The target is an IS30 family transposase from Alphaproteobacteria.

Target sequence: MARQPALCALVRQSLAMGHSPEQIAGRLALDQGRPVISPESIYRFIYHRSAQKDHWHRLLPRRKSRRGRLGRRGGSPASFIHHRLSLAHRPPEAHSRGEAGHWEADLMAFSRYGQYVLVLHERCSRLLLVDRLPNKTALAVLERLHRQMSRLPEAMRRSLTFDNGTEFALHYRLTEHLGLPTFFCDPHAPWQKGGIENAIGRLRRRLPRKADLATLAQLELVALVESYNTTPRKCLAFRTPHEIFSTIINRVAPQP

Starting minibinder: RTVIILRVERNEDNVFVMITIVDEDGDIDNFFIILPGSRLERFIRELRELAKKRGAKLKLSIDE

This is the structural model for those sequences.
Amino acid sequence: MARQPALCALVRQSLAMGHSPEQIAGRLALDQGRPVISPESIYRFIYHRSAQKDHWHRLLPRRKSRRGRLGRRGGSPASFIHHRLSLAHRPPEAHSRGEAGHWEADLMAFSRYGQYVLVLHERCSRLLLVDRLPNKTALAVLERLHRQMSRLPEAMRRSLTFDNGTEFALHYRLTEHLGLPTFFCDPHAPWQKGGIENAIGRLRRRLPRKADLATLAQLELVALVESYNTTPRKCLAFRTPHEIFSTIINRVAPQP
Amino acid sequence: RTVIILRVERNEDNVFVMITIVDEDGDIDNFFIILPGSRLERFIRELRELAKKRGAKLKLSIDE
Repeated sequence: MARQPALCALVRQSLAMGHSPEQIAGRLALDQGRPVISPESIYRFIYHRSAQKDHWHRLLPRRKSRRGRLGRRGGSPASFIHHRLSLAHRPPEAHSRGEAGHWEADLMAFSRYGQYVLVLHERCSRLLLVDRLPNKTALAVLERLHRQMSRLPEAMRRSLTFDNGTEFALHYRLTEHLGLPTFFCDPHAPWQKGGIENAIGRLRRRLPRKADLATLAQLELVALVESYNTTPRKCLAFRTPHEIFSTIINRVAPQP
Repeated sequence: RTVIILRVERNEDNVFVMITIVDEDGDIDNFFIILPGSRLERFIRELRELAKKRGAKLKLSIDE
């Protein structure tokens, strides 16, 4: 039991951070170089009577499987976006996501009028960046995208992909100003943007549609994104987006 | 009122520093810096001095 008190505290802390038993077990095994506890053992511990008295079962993440038919693809007229390049024109290496520097962008809209969050997602590392938007005009979106992308090393801004929302109509200016190629998902191929939609879905657990951004402190938004970026992911072999991004940028960035 | 948040990840002999600045208007800026690990302490000290001179709050989000 002496070893179990420290392990129990770590597991409880990780559950409170919103990590699943699989993420906790996988991260512990990574950190120690050997299996430490199984996901099944964590589940069993959560449902034990003493753990239920501490409400441990309420710390489990909700089911994440959503039918992605949300359908709000803005699937209206790609024809209103001048200079549009289909995702099919993106270089093959960008499709494989084996090369870093390929970003996706989208907006999170809220029920209250005029409330939006700009979301950027790096396909290789799964890193998220966010900013609030004053409105969803193409100019405001361009300005925020430019601010975020210009801060990246050039090797880490190789492409940017959008859905067909008219808020991205000024995308070609990113190519003019930053040399950043931009692409658009095929309107009839919703699976092409699954990475950023999955990331937005995870943010929605803490920022549901009815949340009021006017009452949310920007530090709270940043903390939610940091939580996302520091959560071990199975698709990253239980490393975090921050860890993967740091590894990549250390390898490719030309300056100290 | 301005808040500067640092996240540090060690990678071999270098450290990766992600700097998030939340200004008084609520704008969020992200900066990315790579330093030799031996330079991290001086970088933080210098940034802390600059933050105090400018009235900004510095927060360290150090992964242990």

All structures and binding changes here are computer predictions, not laboratory measurements.

The starting design is the first template, meaning the best design so far. Its N11 hydrogen-bonds to the target's T247 and N250, its I28 packs against D131 and V222 with backbone hydrogen bonds to D131 and Q148, and its S61 hydrogen-bonds to E226. Do N to H at position 11, I to F at position 28 and S to V at position 61 together enhance affinity, reduce it or leave it unchanged?

Result: Strongly affinity-reducing, by prediction. The variant has no reliable docked position, and no single edit can be blamed.

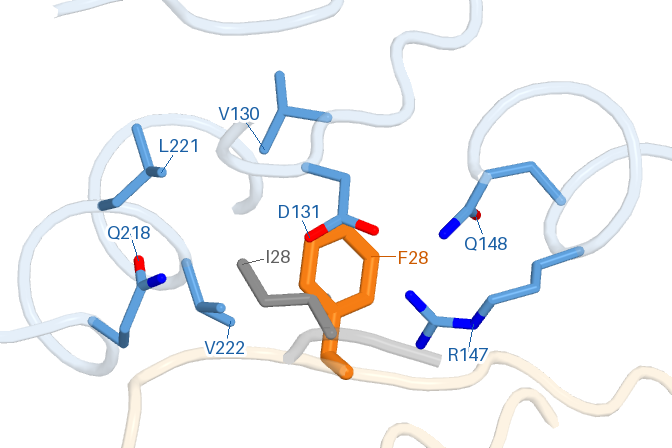
I to F at position 28, overlaid on the template's pose near target D131 and V222, with the old side chain gray, the new one orange and target residues blue. In every panel, a dashed line is a polar contact in that particular model; the text goes by what most predictions agree on, which may be fewer bonds.

Does I to V at position 28 alone, shortening the side chain against target D131 and V222, make a weaker binder?

Result: Yes, predicted weaker. V28 touches Q218 and V222 and keeps the backbone bond to Q148, but loses both the packing and the bond with D131. Isoleucine's extra carbon probably helps seat this strand.

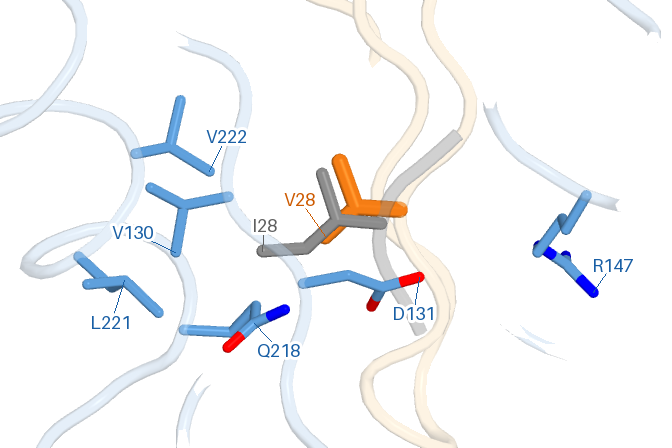
I to V at position 28, near target D131, Q218 and V222.

Binder N11 and N14 hydrogen-bond to target N250, while N30 bonds to Q148 and rests on L129. Are N to Y at position 11, N to L at position 14 and N to T at position 30 positive, negative or null for affinity?

Result: Strongly negative, the prediction suggests, with no dependable pose. Losing these hydrogen-bonding amides together is a plausible cause.

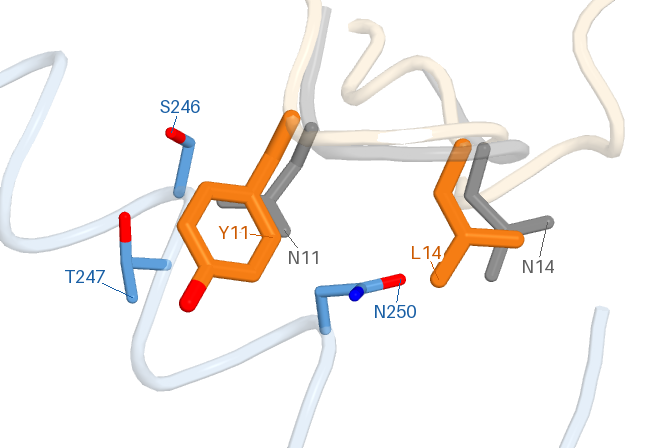
N to Y at position 11 and N to L at position 14, overlaid on the template's pose near target T247 and N250.

Binder F32 sits against a hydrophobic patch of target L129, L152, F245 and I249. How would you categorise F to M at position 32?

Result: Predicted to reduce affinity sharply. No convincing complex emerges. Methionine is hydrophobic too, so the patch may need the shape of a flat, rigid ring.

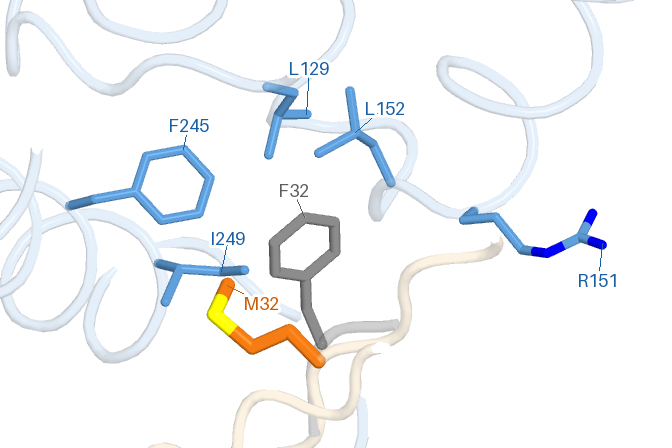
F to M at position 32, overlaid on the template's pose near target L129, L152, F245 and I249.

Binder N14 bonds to target N250, M18 lies on H242, and the backbone of G26 bonds to Q218. Might N to V at position 14, M to Q at position 18 and G to L at position 26 weaken binding?

Result: Yes, predicted binding is much weaker, and the pose is uncertain. Glycine permits backbone shapes that leucine resists, but the other edits could matter just as much.

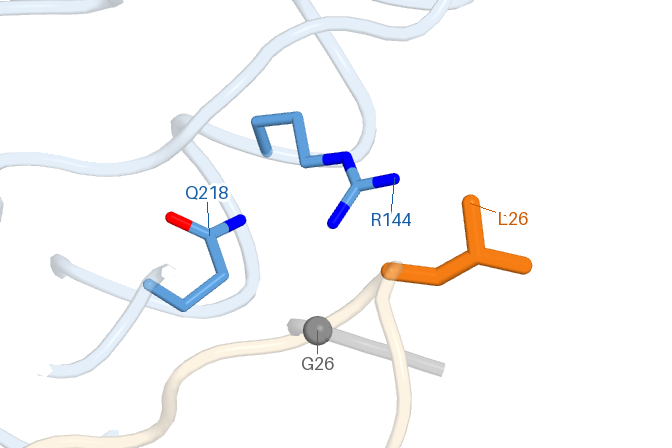
G to L at position 26, overlaid on the template's pose near target R144 and Q218.

Binder F16 covers F245, S246 and I249 on a target helix. How would you rate F to L at position 16?

Result: Negative for predicted affinity. L16 retains S246 and I249 but loses F245, and I28 loses its backbone bond to D131. New contacts from R7 to H242 and F32 to L127 apparently cannot make up for the missing ring.

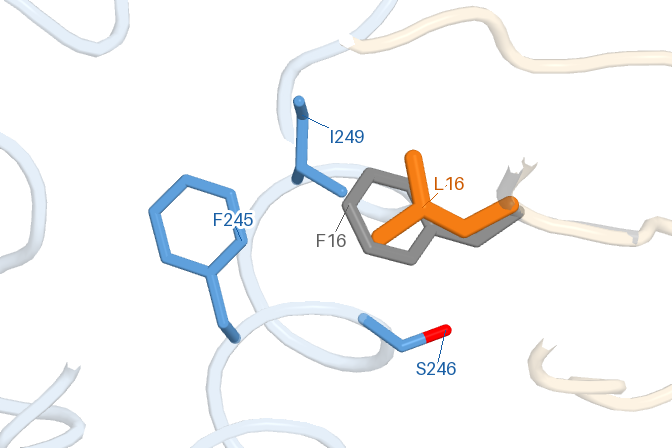
F to L at position 16, near target F245, S246 and I249.

Binder E9 touches target H242 and S246, near the like-charged E243, while F16 and F32 share F245 and I249. Which category fits E to Y at position 9, F to H at position 16 and F to V at position 32?

Result: Strongly affinity-reducing in the prediction, with no trustworthy placement. Both phenylalanines have proved sensitive alone, so their joint loss is a likely cause.

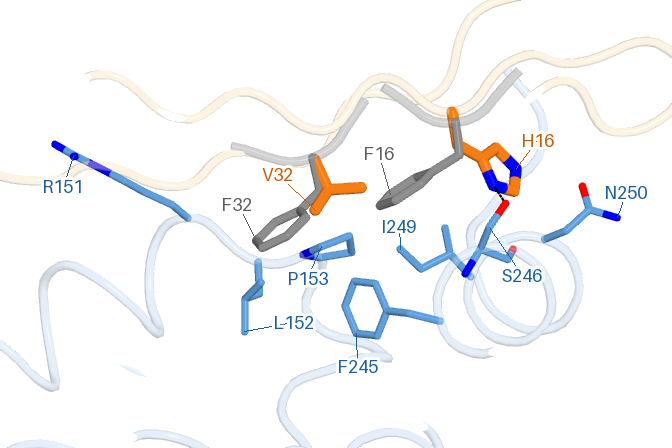
F to H at position 16 and F to V at position 32, near target L152, F245 and I249.

Binder V3 touches target L219, I28 lies against D131 and V222, and F32 occupies the hydrophobic patch. Would V to M at position 3, I to M at position 28 and F to A at position 32 give a weaker binder?

Result: Yes, a far weaker one is predicted, and its docking is unresolved. Alanine would leave the patch largely uncovered, though this variant does not isolate that effect.

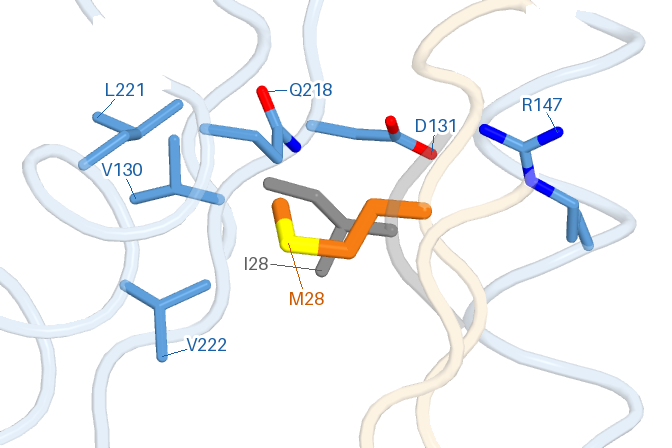
I to M at position 28, near target D131, L221 and V222.

Is I to W at position 28, placing a large ring system against target D131 and V222, positive, negative or null?

Result: Strongly negative, as modelled, with no credible pose. Since valine also falls short, this site appears to select for isoleucine's size and shape.

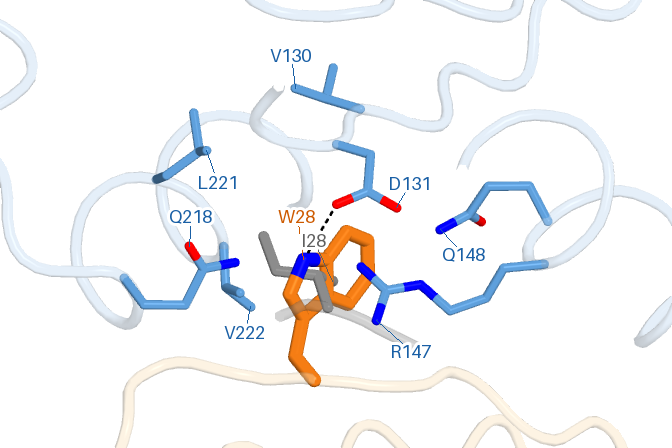
I to W at position 28, near target D131, Q148 and V222.

Binder E9 contacts target H242 and S246, G26 bonds through its backbone to Q218, and N30 contacts L129 and Q148. How would you categorise E to S at position 9, G to T at position 26 and N to E at position 30?

Result: Expected to reduce affinity greatly. No pose is reliable enough to reveal why, although a new charge beside hydrophobic L129 could contribute.

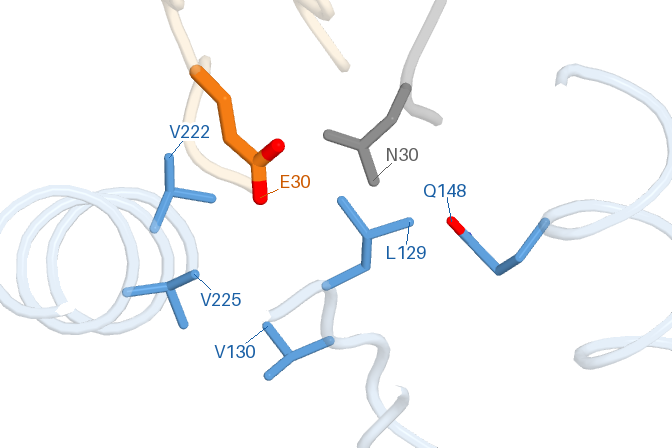
N to E at position 30, overlaid on the template's pose near target L129 and Q148.

Does F to Y at position 32, adding a hydroxyl to the ring against target L129, L152, F245 and I249, weaken binding?

Result: Yes, greatly, by prediction, and the binder finds no convincing placement. A ring is apparently not enough: the hydroxyl may lack room or a polar partner.

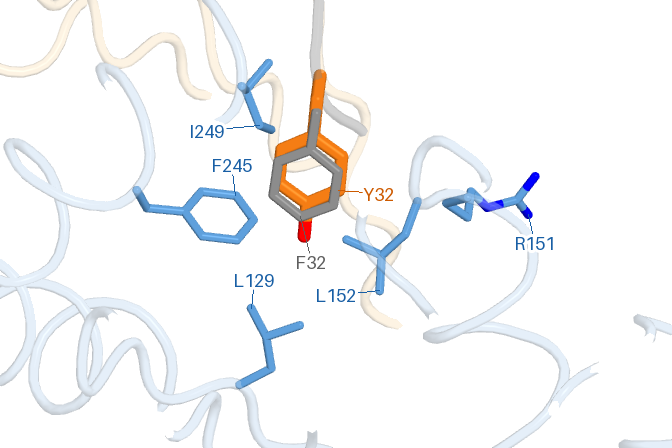
F to Y at position 32, near target L129, L152, F245 and I249.

Binder D27 forms a salt bridge with target R144 and touches R147, but lies near the like-charged D131. How would you rate D to S at position 27?

Result: Positive for predicted affinity, and this variant becomes the template. S27 only grazes those residues, while I28 gains packing on L221 and E9 a hydrogen bond to H242. Relieving repulsion from D131 may be worth more than the salt bridge.

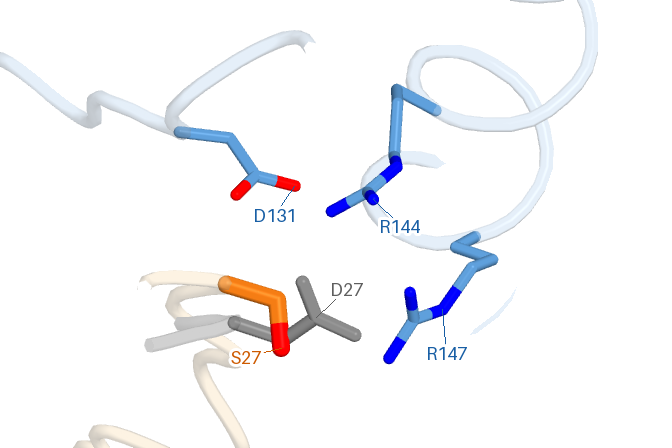
D to S at position 27, near target D131, R144 and R147.

Binder V3 touches target L219, F31 rests on R151, and F16 now spans H242, F245, S246 and I249. Which category fits V to L at position 3, F to W at position 16 and F to Y at position 31?

Result: Affinity-reducing, by prediction. The new side chains keep their partners, and Y31 adds a hydrogen bond to R151, but E9 loses H242 and I28 loses V222. The added bulk may disturb the fit nearby, though the edits cannot be separated.

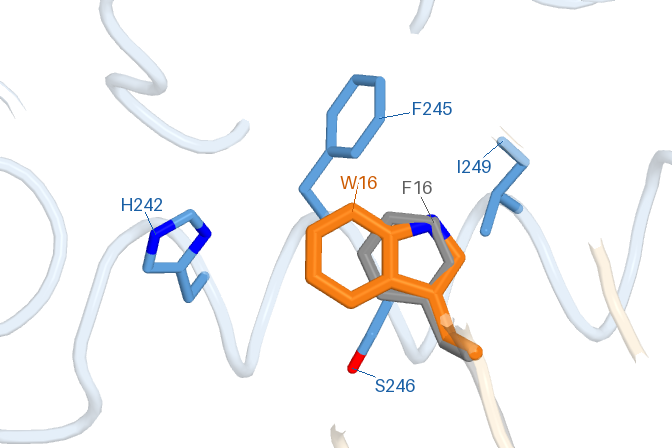
F to W at position 16, near target H242, F245, S246 and I249.

Binder K59 has no consistent contact with the target. Might K to R at position 59 make a weaker binder?

Result: Not weaker, just about equivalent in the prediction, so the template keeps K59. R59 only brushes L219, and exchanging positive side chains at the margin probably changes little.

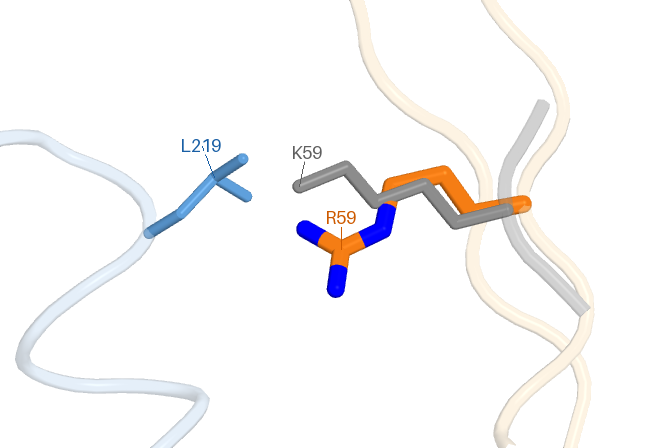
K to R at position 59, near target L219.

Binder R7 pairs with target E226 and lies on H242, M18 grazes L129 and H242, and N30 contacts L129 and Q148. Are R to N at position 7, M to V at position 18 and N to Y at position 30 positive, negative or null?

Result: Strongly negative, as computed, and the binder shifts. N7 makes a hydrogen bond to E226 in place of the salt bridge. V18 meets H242, which E9 no longer packs against. Y30 touches L129 and Q148 and bonds to the V130 backbone. The lost charge pair or the bulky tyrosine could be responsible.

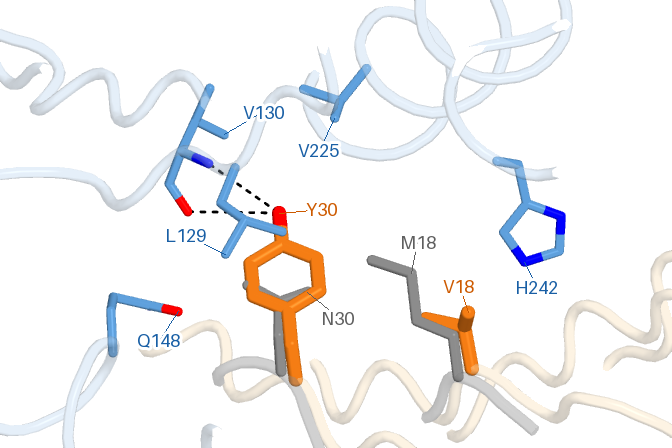
N to Y at position 30 and M to V at position 18, near target L129, Q148 and H242.

Binder I34 packs against target I249 and N250. How would you categorise I to L at position 34?

Result: Predicted to enhance affinity, making this the template. L34 keeps N250 and trades I249 for P256. Binder N14 and P36 also reach P256, and R7 gains T230. Leucine branches farther from the backbone, which may help the target's terminal loop settle against the binder.

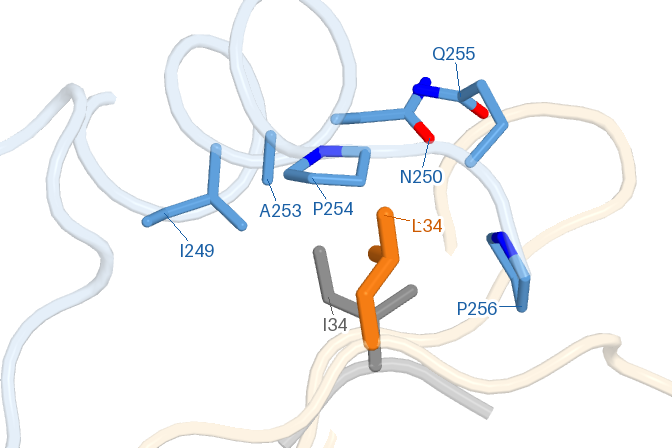
I to L at position 34, near target I249, N250 and P256.

Binder E12, in a loop, hardly meets target N250, F31 rests on R151, and S61 hydrogen-bonds to E226. Would E to G at position 12, F to D at position 31 and S to R at position 61 weaken binding?

Result: Not weaker but stronger, by prediction, and all three edits are kept. G12 has no steady contact, while D31 forms a salt bridge with R151 and R61 forms one with E226. Binder D29 gives up its bridge to R151 and comes near the like-charged D131. Charge complementarity plausibly explains the gain, but no edit can be credited alone.

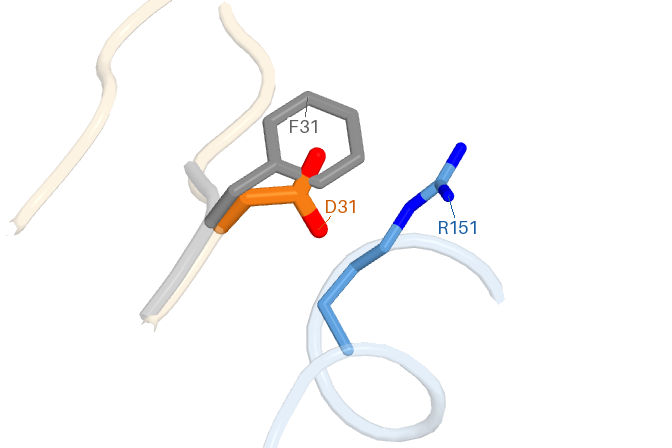
F to D at position 31, near target R151.

This variant is the best overall. It differs from the start by G12, S27, D31, L34 and R61, and is predicted to bind far better, with a confidently modelled interface.

Final sequence: RTVIILRVERNGDNVFVMITIVDEDGSIDNDFILLPGSRLERFIRELRELAKKRGAKLKLRIDE

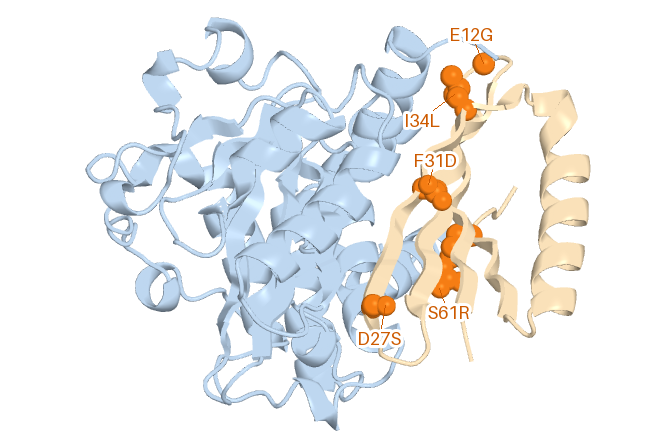
The final complex, with the target pale blue, the binder pale orange and side chains that differ from the start as orange spheres.

The predictions favor a binder whose strands present closely fitted hydrophobic side chains. They want phenylalanine at position 32 against target L129, L152 and F245, phenylalanine at 16 along the helix from H242 to I249, and isoleucine at 28 against L221 and V222, with its backbone bonded to D131 and Q148. Leucine at 34 extends the interface to P256.

Around this core, they favor neutral serine at 27 and, on the evidence of combined edits only, opposite charges: aspartate at 31 for target R151, and arginines at 7 and 61 for E226. The hydrogen-bonding asparagines at 11, 14 and 30 and the glycine at 26 seem worth keeping, though none was changed alone. The predictions argue against aspartate at 27, a smaller or much larger side chain at 28, leucine at 16, and even conservative replacements at 32.